# Editing an antibody Fv against a SnoaL-like protein

The target, a SnoaL-like protein from Panacagrimonas perspica (possibly one domain of it): MSRNRETPLDKLLSAVQAGSVEGALAYLAPDARVRGSSEKQDTERPLAAFLRELIAGNPALVVRIRRSFRGGTRGVAQVTLDGLQSLPGSDAANVAGMWIDQAWVAVDRDGRIETLELHWCREQWARRREVHVHGPAAEAA

The starting Fv: VH: EVQLVQSGAEVKKPGSSVKVSCKASGYSLTKSVVHWVRQAPGQSLEWIGYIFQVQDKKDYNQKFKNRATLTVDNPTNTAYMELSSLRSEDTAFYYCVNQRGALLYWGQGTLVTVSS VL: DIQLTQSPSTLSASVGDRVTITCRASESIKMDGVNYLTWFQQKPGKAPKLLMYAASKLMSGVPSRFSGSGSGTEFTLTISSLQPDDFATYYCQQSLDKPYSFGQGTKVEVK

Numbering runs sequentially along each chain. HC and LC mark the antibody's heavy and light chains. All structures and binding effects were computed, so experiments might tell a different story.

The modelled site was mostly helical. HC F52 rested on target A15 and A18, while target E22 formed a hydrogen bond with HC Y50 and a salt bridge with LC K98. CDR-H3 hydrogen-bonded to the target backbone at A18, G19 and P59, and CDR-L1 gathered around target R52.

Each design was built on and compared with the reference, the best design so far, initially the starting Fv.

## Design 1: HC R100L + LC Y53E

Applied together, HC R100L + LC Y53E were predicted to be highly detrimental to binding. HC R100 had grazed target A18 and P59, and the framework residue LC Y53 had lain against that proline. No reliable complex emerged. Replacing a ring with a charge beside proline may have been costly, but the edits' effects could not be separated.

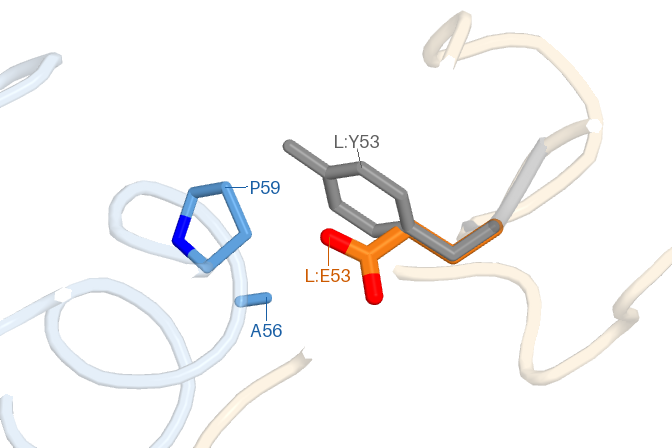
LC Y53E overlaid on the reference pose near target A56 and P59, with the old side chain gray, the new one orange and target residues blue. The close-ups each come from a single predicted structure, whose polar contacts are dashed; some don't hold up in repeat predictions, and the text doesn't count them.

## Design 2: LC Y100I

Carrying LC Y100I, the Fv was predicted to bind more weakly than the reference. This CDR-L3 tyrosine had brushed target E22, whereas isoleucine made no lasting contact. The ring may have helped support neighboring binder residues.

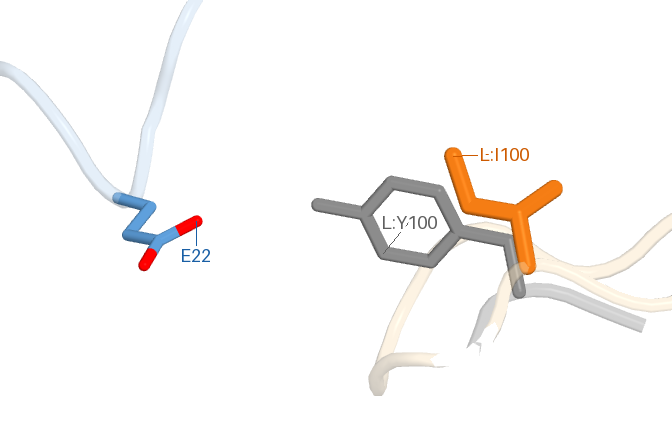
LC Y100I beside target E22.

## Design 3: LC Y100S

When LC Y100S was introduced, the modelled complex was far weaker. The Fv could not be placed with confidence. Losing a faint touch on target E22 hardly explained this, but tiny serine would plausibly offer even less structural support than isoleucine.

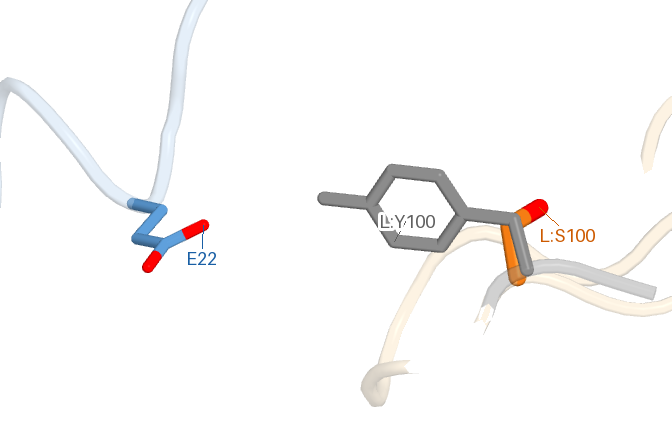
LC Y100S beside target E22.

## Design 4: HC Y27S

HC Y27S was predicted to be about neutral for binding and was not kept. Serine gave up the CDR-H1 tyrosine's glancing contact with target Q17, which apparently contributed little.

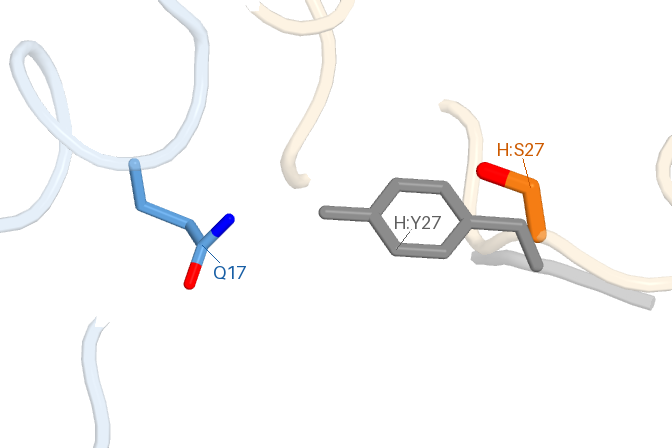
HC Y27S near target Q17.

## Design 5: HC R100T + HC L103G

With HC R100T + HC L103G, the computed interaction was much weaker than the reference's. HC R100 had only skimmed the target, while HC L103 had sat against target A60. The new pose was uncertain. Glycine could have removed that packing and loosened CDR-H3, though neither edit was tried alone.

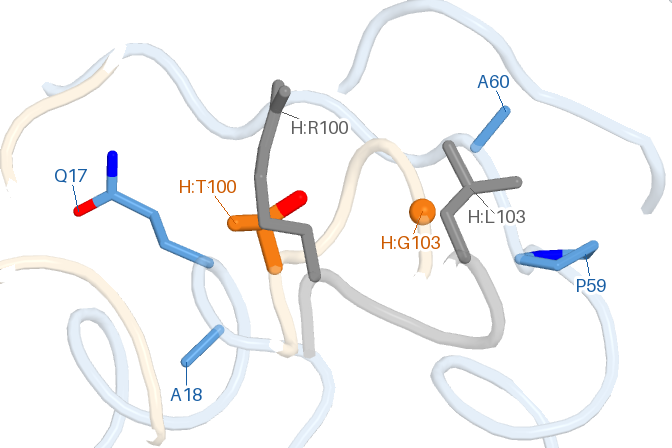
HC R100T + HC L103G with target Q17, A18, P59 and A60.

## Design 6: HC Y27N

Introducing HC Y27N weakened the predicted complex. Asparagine lost the light contact with target Q17, but so had serine without penalty, so the contacts did not explain the difference.

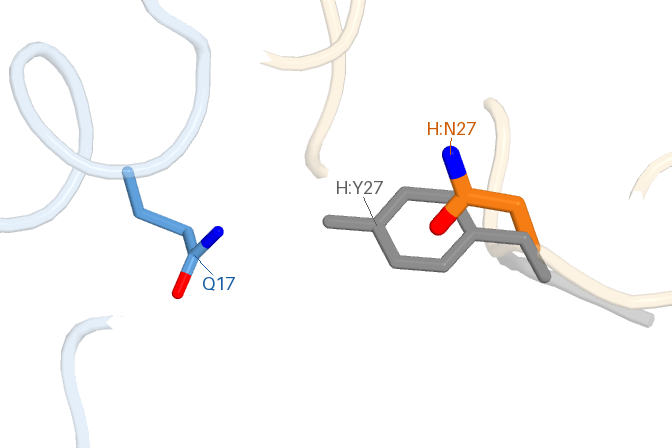
HC Y27N near target Q17.

## Design 7: HC Q55R

Applied to CDR-H2, HC Q55R was predicted to harm binding severely. Glutamine had hydrogen-bonded to the backbone of target K11 and G23 and leaned on target G23 and Y27. Arginine yielded no dependable pose, perhaps because it brought a long, positive side chain close to target K11, itself positive.

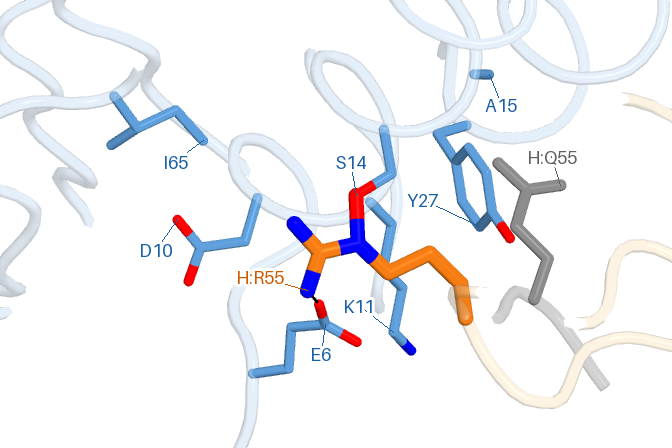
HC Q55R among target residues including D10, K11, S14, A15 and Y27.

## Design 8: HC A102F

Carrying HC A102F, the Fv was expected to bind far more weakly than the reference. Alanine had nestled against target P59, with a hydrogen bond joining their backbones. The variant's placement was unresolved. A broad, rigid ring may not have fitted where the chains approached so closely.

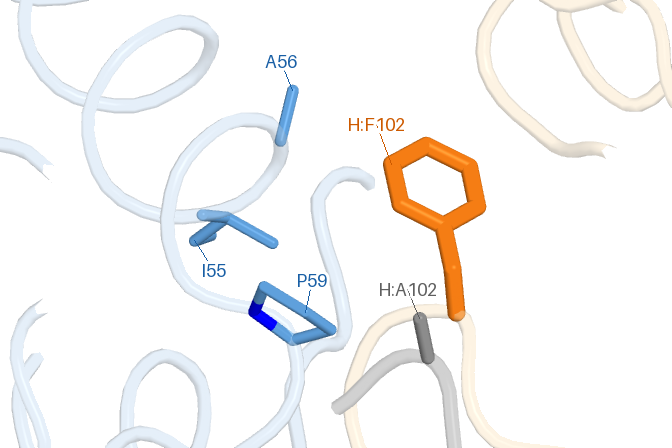
HC A102F with target I55, A56 and P59.

## Design 9: LC L96I

When LC L96I was introduced, the computed complex was much weaker. This CDR-L3 leucine had scarcely reached target R52, and isoleucine gave no trustworthy pose. The contacts left so large an effect unexplained, although branching nearer the backbone can strain a loop.

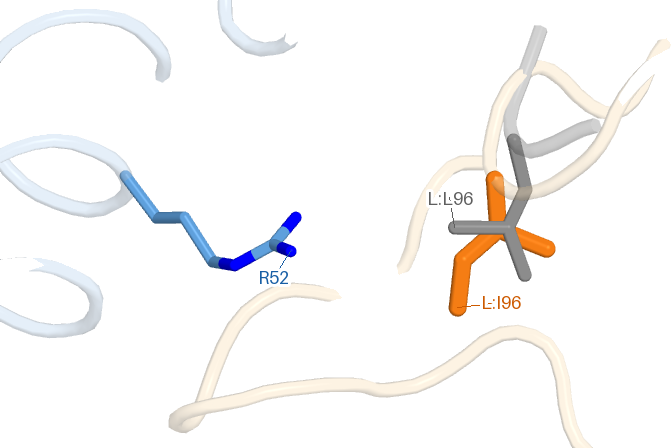
LC L96I beside target R52.

## Design 10: HC K57M

HC K57M was predicted to benefit binding, and this design became the reference. In CDR-H2, lysine had only grazed target E22, G23 and A26. Methionine settled against target E22 and G23, and LC K98 added packing to its salt bridge with that glutamate. Although lysine might seem the natural neighbor for an acid, a flexible nonpolar chain apparently made better use of this surface.

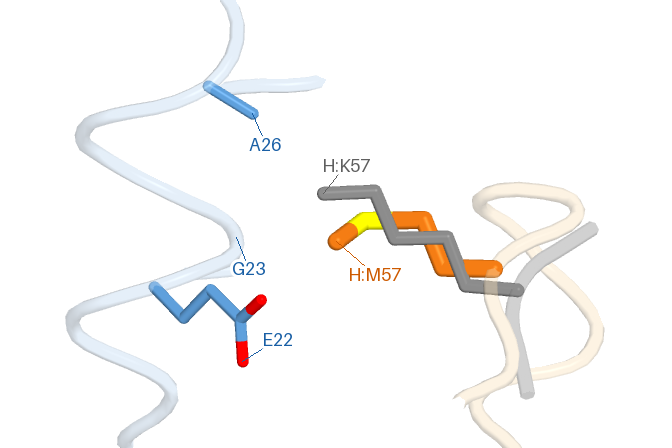
HC K57M with target E22, G23 and A26.

## Design 11: LC Y36K

With LC Y36K added, the predicted interaction was far weaker than that of the new reference. Tyrosine had both hydrogen-bonded to target R52 and pressed against it. No convincing pose was found with lysine, which probably set one positive charge against another.

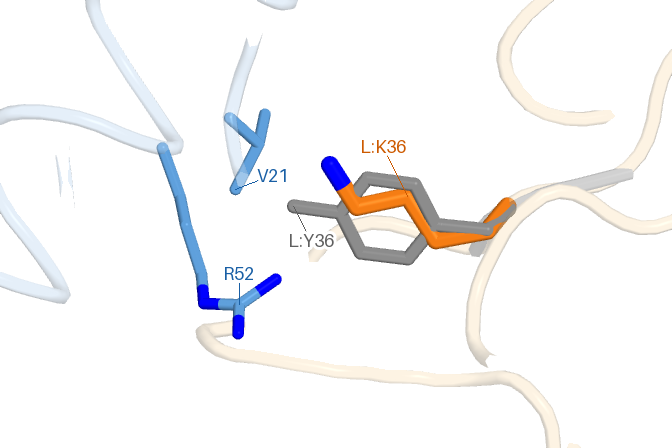
LC Y36K overlaid on the reference pose near target V21 and R52.

## Design 12: LC Y53D

Introducing LC Y53D greatly weakened the modelled complex. The ring that had covered target P59 was gone, and the binding geometry became uncertain. Aromatic rings pair well with proline, so a short, charged aspartate was probably a poor substitute, as glutamate may have been in design 1.

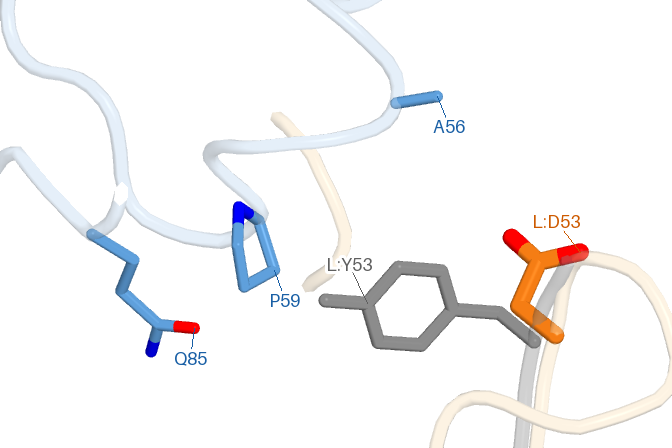
LC Y53D overlaid on the reference pose near target A56, P59 and Q85.

## Design 13: LC D32V

Applied to CDR-L1, LC D32V was predicted to be strongly detrimental. Aspartate had lain against target A49 and R52, forming a salt bridge with the arginine. Valine produced no reliable pose, plausibly because it could not replace that charge pairing.

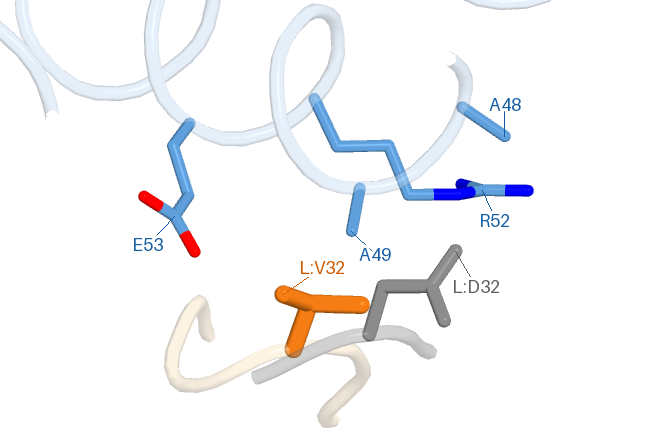
LC D32V with target A48, A49, R52 and E53.

## Design 14: LC V34K

Carrying LC V34K, the Fv had a much weaker computed interaction than the reference. Valine had fitted against target R52 and A56, whereas the lysine variant could not be positioned reliably. Extra length and a positive charge beside the arginine were both possible causes.

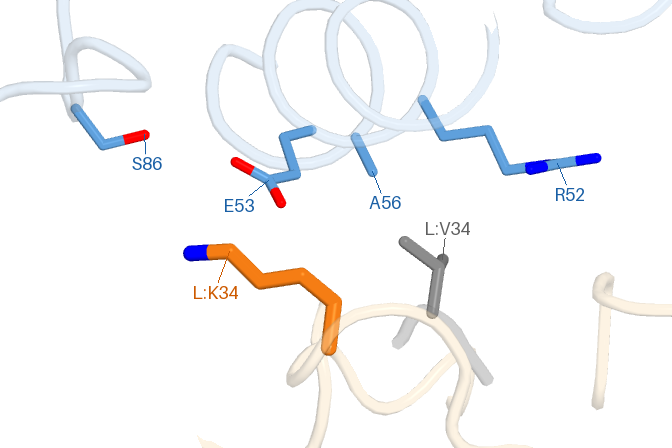
LC V34K with target R52, E53, A56 and S86.

## Design 15: HC R100I + HC A102Q

When HC R100I + HC A102Q were introduced, the predicted complex was tighter, and both joined HC K57M in the reference. Like the arginine before it, isoleucine brushed target A18 and P59, and it also grazed target Q17. Glutamine preserved alanine's backbone hydrogen bond and packing with target P59. Elsewhere, LC Y53 gained a hydrogen bond to the backbone of target A56.

The interface may have settled subtly, with flexible glutamine fitting where phenylalanine had not, but neither edit could be credited alone.

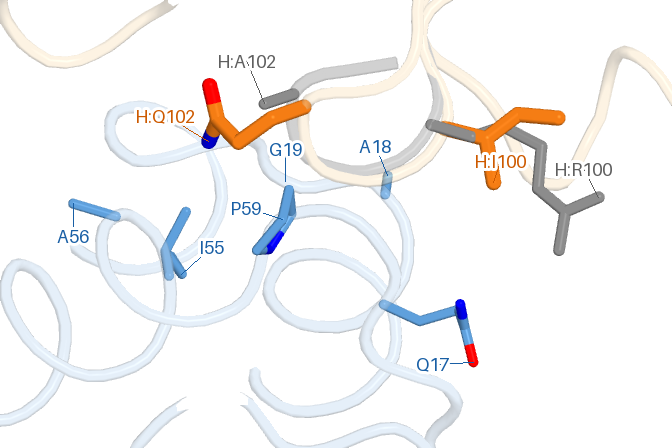
HC R100I + HC A102Q with target Q17, A18, G19, I55, A56 and P59.

## Design 16: HC Q55L

HC Q55L was predicted to be beneficial for binding and was kept. In the reference, glutamine had hydrogen-bonded to the backbone of target K11 and rested on target G23 and Y27. Leucine gave up that bond and lay against target K11, A15 and Y27. Lysine's carbon stem, a methyl group and an aromatic ring can form a nonpolar patch, which would suit leucine better than the arginine of design 7.

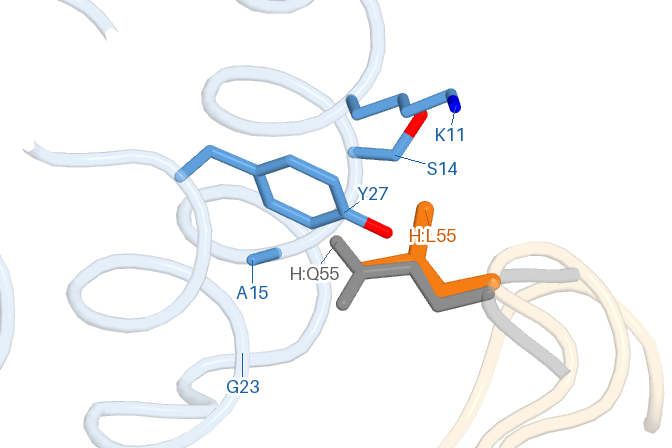
HC Q55L with target K11, S14, A15, G23 and Y27.

## The final design: HC Q55L + HC K57M + HC R100I + HC A102Q

Design 16 was the best overall, with a confidently modelled interface and far better predicted binding than the starting Fv.

Its sequence: VH: EVQLVQSGAEVKKPGSSVKVSCKASGYSLTKSVVHWVRQAPGQSLEWIGYIFQVLDMKDYNQKFKNRATLTVDNPTNTAYMELSSLRSEDTAFYYCVNQIGQLLYWGQGTLVTVSS VL: DIQLTQSPSTLSASVGDRVTITCRASESIKMDGVNYLTWFQQKPGKAPKLLMYAASKLMSGVPSRFSGSGSGTEFTLTISSLQPDDFATYYCQQSLDKPYSFGQGTKVEVK

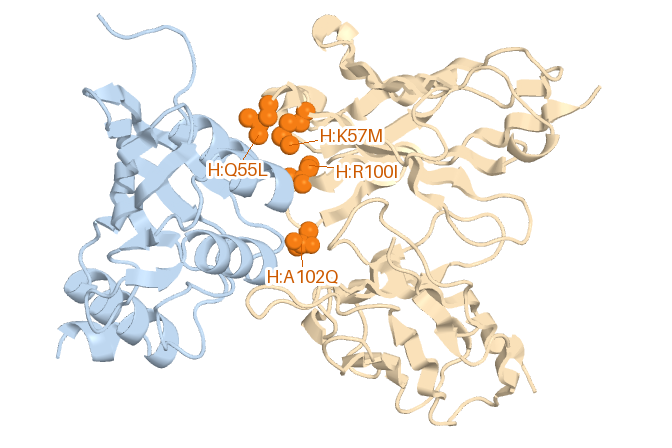
The whole final complex, with the target pale blue, the binder pale orange and side chains that differ from the start as orange spheres.

## What this target wants from a binder

In CDR-H2, the predictions favored nonpolar side chains: leucine at HC 55 against target K11, A15 and Y27, and methionine at HC 57 against target E22 and G23. Arginine at HC 55 was strongly disfavored.

Around target R52, they favored keeping an acid at LC 32, a compact nonpolar residue at LC 34 and tyrosine at LC 36, and avoiding lysine at the latter two.

Near target P59, they favored tyrosine over an acid at LC 53, and the pairing of HC I100 with HC Q102. The best design retained CDR-H3's hydrogen bonds to the target backbone and HC L103 against target A60, while phenylalanine at HC 102 fared badly.

HC Y50, HC F52 and LC K98 also carried the modelled interface but were never varied. Sparse contact did not make a position safe to edit: the predictions favored keeping LC L96 and LC Y100, and avoiding asparagine at HC 27.